User: The target is cytochrome c oxidase assembly factor 6 from Pichiaceae, and the binder is a nanobody.

Target sequence: MGLFFADKKSGEAPNRKSREQCWESRDIFFKCLDNIKVIDPLDPEKGQEIKKNCGKEDQQFQKDCVASWVKYFKQKRPFDKKKAKILKQAKDEGAEVIQMSGYRK

Starting nanobody: DVQLVESGGGLVQAGGSLRLSCAASGFTFDTFYDYWGRQAPGKGREWVSGIFDDDNTIAYASSVKGRFTISRDNAKNTLYLQMNNLKPEDTALYYCAKLVLRPDSSGRLRPVDYWGQGTQVTVSS

Here is the predicted structure of the unmutated complex.
């Protein structure tokens, strides 16, 4: 994943620092979308509302992340919201939820 | 083109075990969520268990927790449900499902469900 403002040499943490800046700006923009109740930032019917209420946050997000990551995170957001909704409904119905981390086959 | 095929159902005595399999083929889009549902005679569909692709978070319905175990083998494109300590109320048509991320005409990813035909599980008392 050498997509963030990579320099010509390895060793410095600009890639890690650039990713952290990207994620922070993403989270600020997505928090703004939460406040105006917009799930899909790529919905053309929501474009004007997003620009009006979250335009500055969107611009900073696009500055801090490479374009492919901006597209990826915007595409993924509705599914992260759907995952959260599925899990909340399951928990409300008494489901057992097991968080697993690491790699599995 | 896409296909989900369940197997492993059958008739079993209460307290017994069965292992269901769901073979997936023809899928070219990323999976978001794999899950099992069931439908008892005269009843609506009931979610049983699911596993999320991104971090392998697993959830079980309260009616099956501690008795059923979901797993998958990504190399074989197969989802499993190990069912232990079966009860007559577990009698149902069991189906697997896959929620995938598909782009629409505007390039936006949309969740799309695919369902298998199901495999019958009958638990006698």
């Amino acid at each position: 994943m050498g997509l963030f403002f990579a320099d010509k040499k390895s060793g410095e943490a600009p890639n890690r620092k650039s990713r952290e800046q990207c994620w922070e700006s993403r989270d600020i923009f997505f928090k703004c979308l939460d406040n105006i109740k917009v799930i899909d930032p790529l919905d053309p019917e929501k474009g004007q509302e997003i620009k009006k209420n979250c335009g500055k946050e969107d611009q900073q997000f696009q500055k801090d992340c490479v374009a492919s990551w901006v597209k990826y995170f915007k595409q993924k957001r509705p599914f992260d919201k759907k995952k959260a909704k599925i899990l909340k409904q399951a928990k409300d119905e008494g489901a057992e939820v097991i968080q697993m981390s690491g790699y599995r086959k | 083109d896409v296909q989900l095929v369940e197997s492993g159902g059958g008739l079993v005595q209460a307290g017994g075990s069965l292992r269901l399999s769901c073979a997936a083929s023809g899928f070219t889009f990323d999976t978001f969520y794999d899950y099992w549902g069931r439908q008892a005679p005269g009843k609506g569909r009931e979610w049983v268990s699911g596993i999320f692709d991104d971090d392998n978070t697993i959830a079980y319905a309260s009616s099956v927790k501690g008795r059923f175990t979901i797993s998958r083998d990504n190399a074989k494109n197969t989802l499993y449900l190990q069912m232990n300590n079966l009860k007559p109320e577990d009698t149902a048509l069991y189906y697997c499902a896959k929620l995938v991320l598909r782009p629409d005409s505007s390039g936006r990813l949309r969740p799309v469900d695919y369902w298998g035909q199901g495999t019958q599980v009958t638990v006698s008392s």

What does the site look like?

Reply: The structures and binding effects described here are all predictions, not measurements. Numbering runs sequentially along each chain, without an antibody scheme.

A helical stretch of the target presents hydrophobic F79, I86 and L87 among the positively charged K82 and K83, and all three of the nanobody's binding loops, the CDRs, meet it. A target strand, E96 to I98, pairs with the binder's backbone at I58 and Y60. An acidic target loop offers D40 and D43 to binder R108.

User: The first round changes F to W at position 32 and N to Q at position 56. What happens?

Reply: In CDR1, F32 rests against target F79 and K83, while N56 in CDR2 grazes target I98 and M100. The variant ranks worse than the start, which remains the parent sequence. It has no reliable placement on the target. The larger tryptophan may crowd the helix, but the two effects cannot be separated.

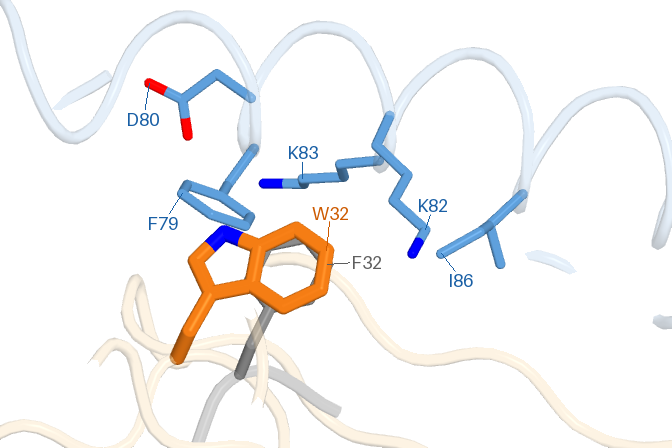
F to W at position 32 near target F79 and K83, with the old side chain gray, the new one orange and target residues blue. These views use one predicted model apiece and draw its polar contacts as dashes; the discussion ignores those that don't recur across predictions.

User: What about I to P at position 58 with A to R at position 59?

Reply: Binder I58 makes a backbone hydrogen bond with target I98, and A59 lightly touches target L87, E96 and V97. This pair is predicted to weaken binding greatly, and its pose is uncertain. Proline lacks a backbone amide hydrogen and could disrupt the strand pairing, while arginine may not fit.

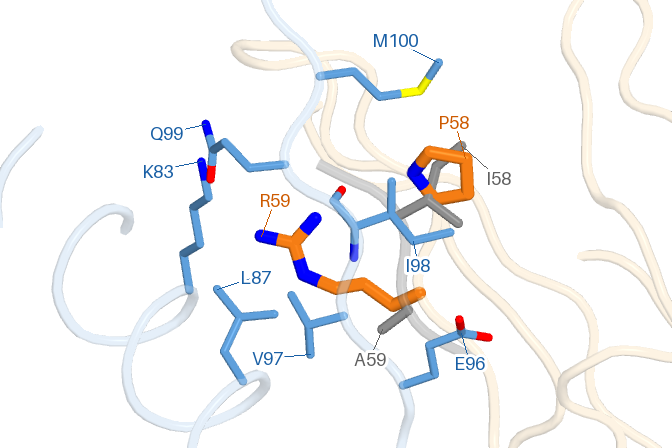
I to P at position 58 and A to R at position 59, overlaid on the parent's pose near target L87 and E96 to I98.

User: And G to N at position 107?

Reply: This CDR3 glycine has no consistent contact with the target. The ranking is essentially unchanged, so the parent sequence stays. Asparagine finds no lasting partner either, which probably explains the indifference.

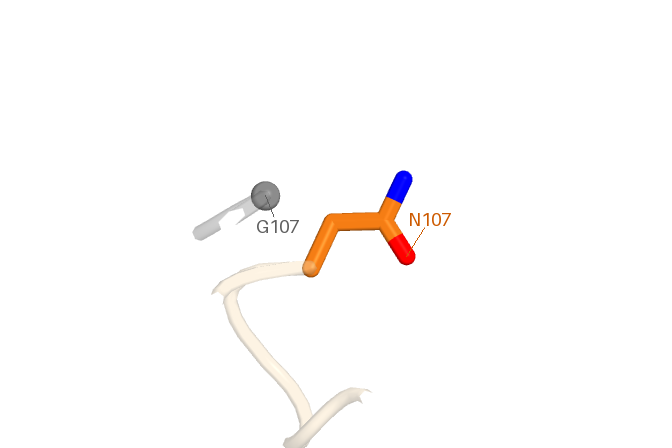
G to N at position 107, with no target residue near enough to show.

User: What does L to I at position 99 do?

Reply: L99 in CDR3 lies against target K82. The mutation ranks better and enters the parent sequence. Isoleucine only brushes K82, and binder P111 loses its packing there, so the contacts do not explain the gain.

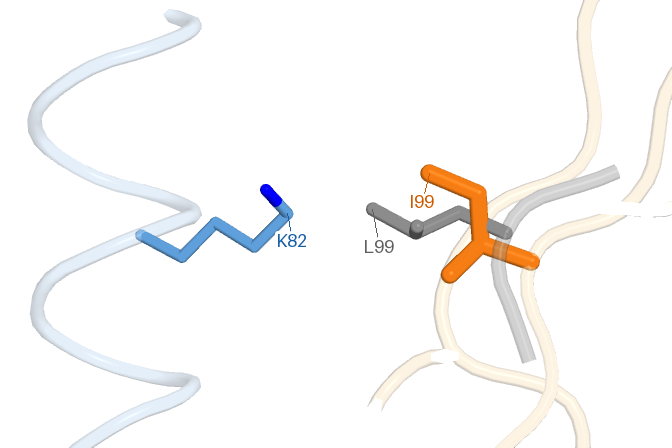
L to I at position 99 beside target K82.

User: How about N to G at position 56 with L to Y at position 109?

Reply: In the current parent, N56 contacts target M100, and L109 in CDR3 meets target Q75 and F79. The variant comes out ahead in the prediction, and both mutations are kept. Glycine skims target I98 and M100, while tyrosine retains both of leucine's partners. Binder P111 regains target K82, and binder R108 leaves target P44. An aromatic ring may suit F79, though neither mutation can take sole credit.

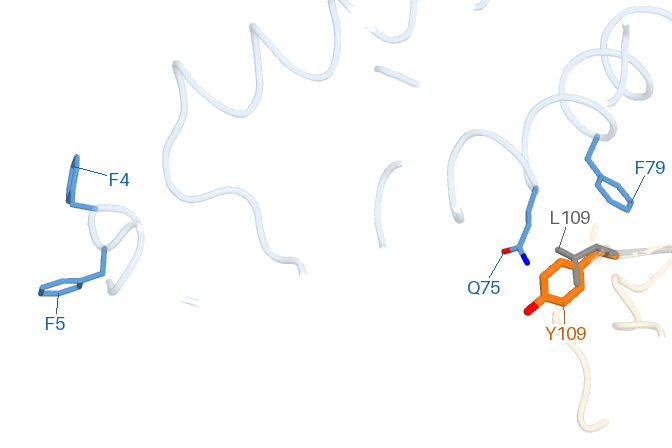
L to Y at position 109 near target Q75 and F79.

User: What follows from D to V at position 55 and P to W at position 111?

Reply: D55 in CDR2 forms a salt bridge with target K83, and P111 in CDR3 sits against target F79 and K82. The result is a far poorer predicted binder, without a dependable pose. Either the lost charge or the bulk replacing a compact proline could be responsible.

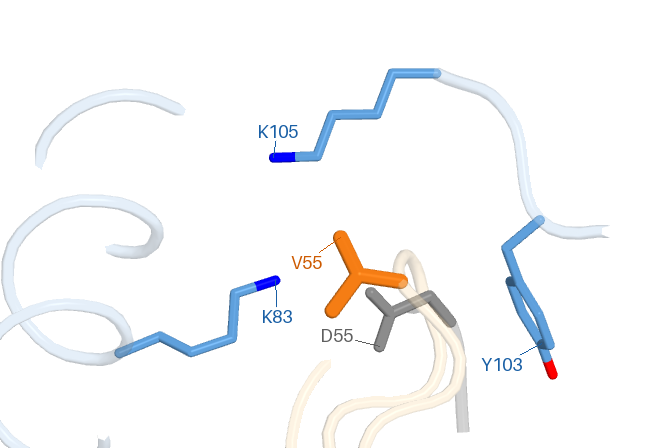
D to V at position 55 near target K83, Y103 and K105.

User: And D to P at position 55, alone?

Reply: This again replaces an aspartate paired with target K83. It ranks far worse. Proline contacts target Y103, and binder G56 and T57 gain hydrogen bonds to target M100 and Q99, respectively. However, binder D54 also loses its bridge to K83. The loop seems to rearrange, giving up both charge pairs for contacts that do not compensate.

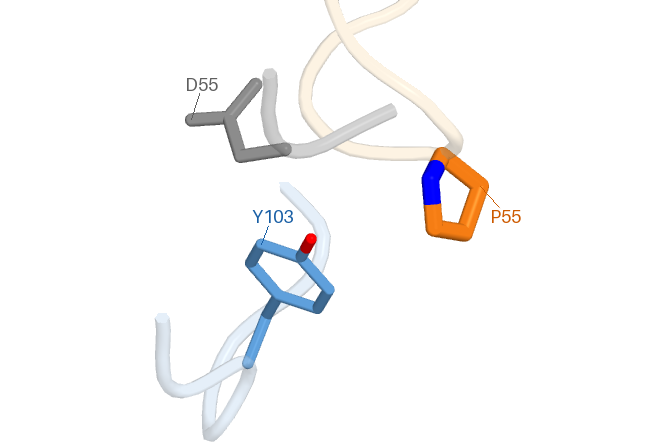
D to P at position 55 near target Y103, with the old binder overlaid on the new pose.

User: What about A to P at position 59 with Y to F at position 109?

Reply: A59 just reaches target E96 and V97, and Y109 lies on target Q75 and F79. The pair comes out behind in the prediction. Proline meets target L87, and phenylalanine keeps tyrosine's partners. CDR2 contacts shift, with binder D53 bridging to target K105 and T57 leaving target Q99. Proline may strain the paired strand, or the tyrosine hydroxyl may matter.

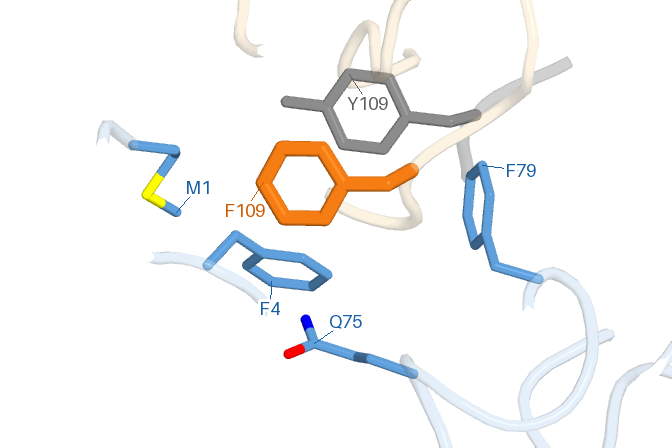
Y to F at position 109 beside target Q75 and F79.

User: Suppose F to W at position 32 comes with D to W at position 55?

Reply: F32 touches target F79, K82 and K83, and D55 pairs with that same K83. Predicted binding is much weaker. W32 keeps all three partners, but W55 merely grazes target M100. Binder D54 loses its K83 bridge, while D53 pairs with target K76 and K83 and approaches the like-charged D80. Disturbed CDR2 charge pairing is a plausible cause, although W32 may contribute.

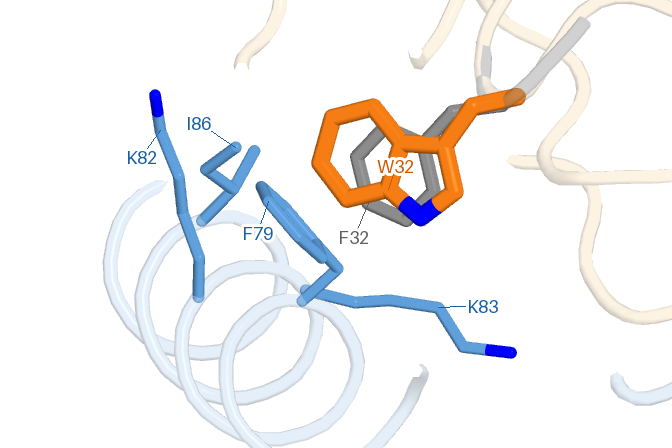
F to W at position 32 among target F79, K82, K83 and I86.

User: How do T to E at position 57 and R to N at position 110 fare?

Reply: T57 in CDR2 leans on target L87 and Q99, while R110 in CDR3 brushes target F79. The variant ranks far worse. Yet glutamate bridges to target K83 and contacts V97 and Q99, and asparagine still brushes F79. These contacts leave the loss unexplained, showing that an added salt bridge does not guarantee a better design.

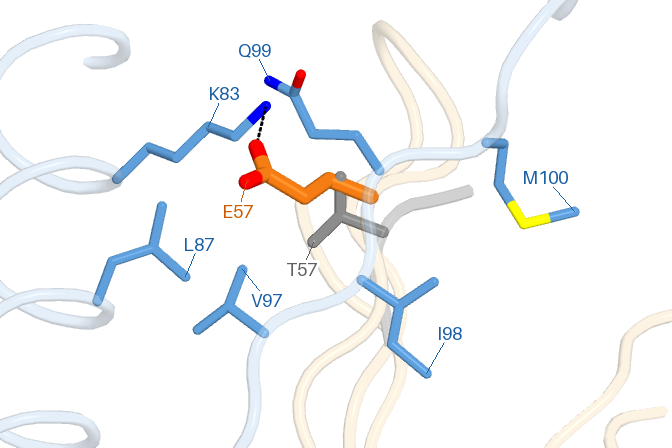
T to E at position 57 near target K83, L87, V97 and Q99.

User: And D to F at position 54 with D to Y at position 55?

Reply: Both aspartates pair with target K83, though D54 also lies near the negatively charged target D80. This variant is predicted to bind far more weakly and cannot be placed with confidence. Any relief of repulsion is probably outweighed by removing both of the lysine's acidic partners.

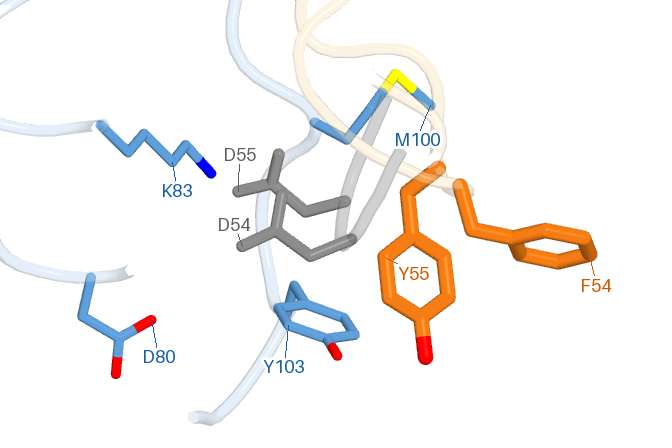
D to F at position 54 and D to Y at position 55, overlaid on the parent's pose near target D80 and K83.

User: What happens with F to Q at position 32 and Y to W at position 109?

Reply: Both original rings touch target F79, with F32 also meeting K82 and K83, and Y109 meeting Q75. The variant is a poorer predicted binder. Glutamine keeps only F79, and tryptophan only Q75. Binder L101 also leaves F79, while Y33 and F52 come into contact with it. This reshuffled packing likely fits the helix less well.

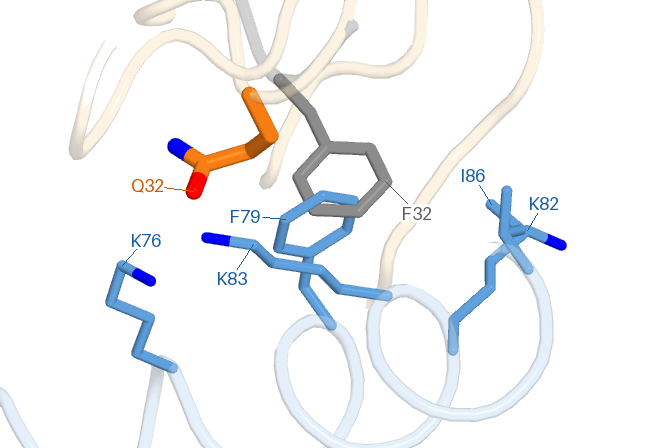
F to Q at position 32 near target F79, K82 and K83.

User: What about F to A at position 52 with G to W at position 56?

Reply: F52 in CDR2 spans target K83, I86 and L87, whereas G56 hardly reaches target I98 and M100. The pair falls far behind in the prediction, with no trustworthy pose. Alanine probably leaves a hydrophobic gap, and tryptophan may burden the loop.

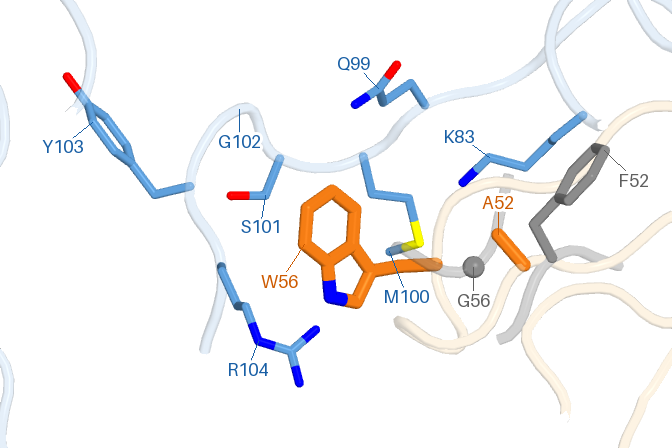
F to A at position 52 and G to W at position 56, with target K83 and Q99 to R104.

User: And Y to R at position 109 with R to D at position 110?

Reply: Y109 contacts target Q75 and F79, and R110 skims F79. Together the mutations are predicted to weaken binding. The new arginine keeps only F79, aspartate has no stable contact, and binder T57 loses target Q99. Losing the ring beside Q75 may matter, as may the charge reversal.

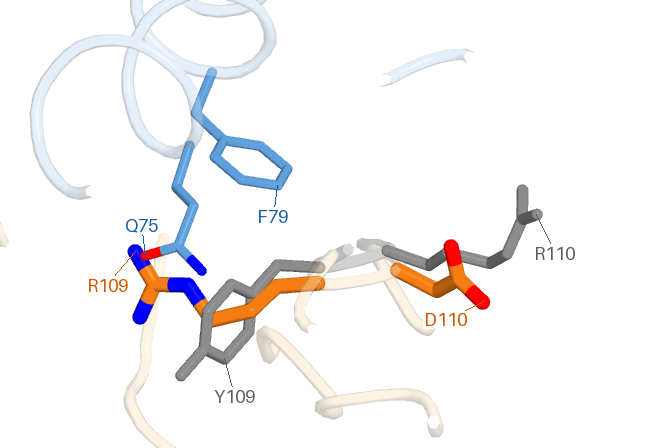
Y to R at position 109 and R to D at position 110 near target Q75 and F79.

User: How does a round with F to D at position 29 and L to R at position 101 go?

Reply: F29 in CDR1 makes no regular target contact, while L101 in CDR3 rests on target F79. The variant is predicted to bind more tightly and becomes the parent sequence. D29 stays out of the interface, and R101 still meets F79. Arginine can lie along an aromatic ring and attract it through its charge, but the unchanged contacts do not reveal which mutation helps.

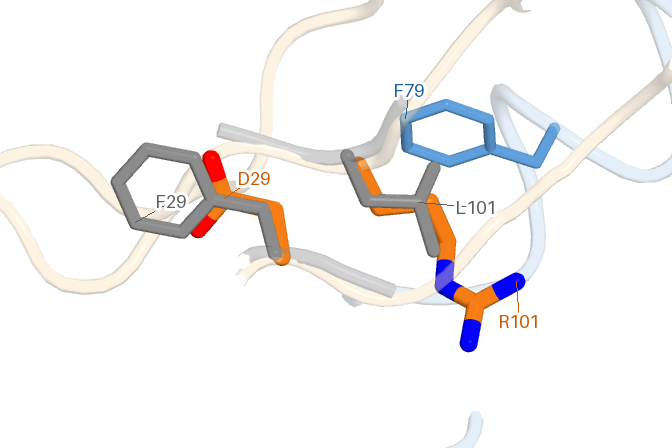
F to D at position 29 and L to R at position 101, with target F79.

User: What does G to L at position 56 do?

Reply: The glycine has only glancing contact with target I98 and M100. Leucine comes out about level in the prediction and is not kept. It touches target M100 and G102 and forms a backbone hydrogen bond with M100. Binder D55 loses its bridge to target K83, but D54 keeps its own and T57 gains a hydrogen bond there. Gains and losses may cancel.

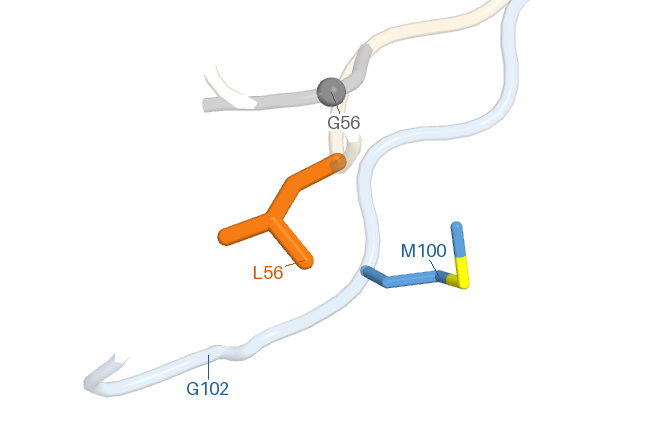
G to L at position 56 beside target M100 and G102.

User: And F to M at position 32 with G to P at position 56?

Reply: F32 sits against target F79, K82 and K83, and G56 grazes target I98 and M100. The pair ranks worse. Methionine keeps the ring's partners, while proline contacts M100 and bonds to its backbone. The D55 bridge disappears again, this time without a new bond from T57. That uncompensated loss, or the missing aromatic ring, could explain the decline.

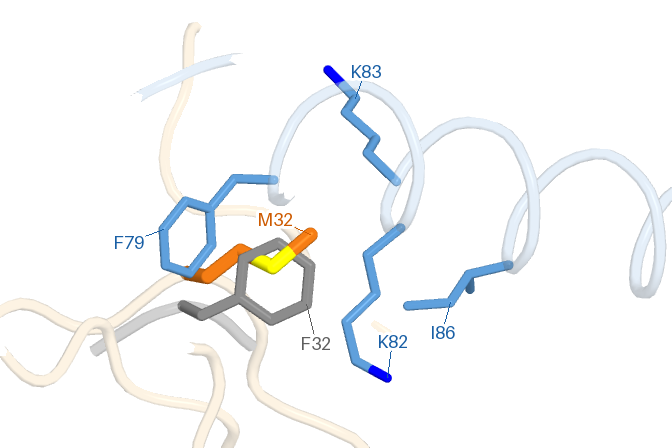
F to M at position 32 among target F79, K82, K83 and I86.

User: Which design ranks best overall?

Reply: It combines F to D at position 29, N to G at position 56, L to I at position 99, L to R at position 101 and L to Y at position 109. It ranks far better than the start, with a confidently predicted interface.

Its sequence: DVQLVESGGGLVQAGGSLRLSCAASGFTDDTFYDYWGRQAPGKGREWVSGIFDDDGTIAYASSVKGRFTISRDNAKNTLYLQMNNLKPEDTALYYCAKIVRRPDSSGRYRPVDYWGQGTQVTVSS

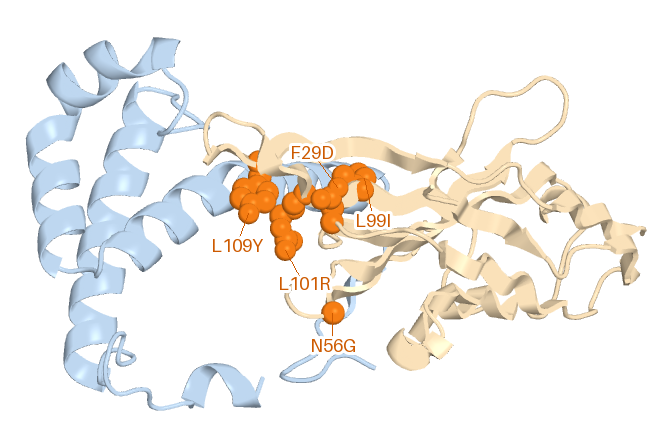
The final complex, with the target pale blue, the binder pale orange and side chains differing from the start as orange spheres.

User: What does this target want from a binder?

Reply: The predictions favor aromatic cover for the target's helical face, with binder F32 and Y109 on F79, and F52 on I86 and L87. Binder R101 and compact P111 also surround F79, while I99 meets target K82. They favor acidic side chains at binder positions 54 and 55 facing target K83, although the D55 bridge appears replaceable when other contacts compensate.

The best design also retains backbone pairing through binder I58 and Y60, W47 against target A90 and A95, and positive R108 at the acidic loop, though no round tests these individually.

The predictions disfavor replacing D55, since every variant doing so ranks far worse. With less certainty, because the mutations come in pairs, they also disfavor replacing F32, T57, Y109 or R110, shrinking F52, enlarging P111, and putting proline at binder positions 56, 58 or 59.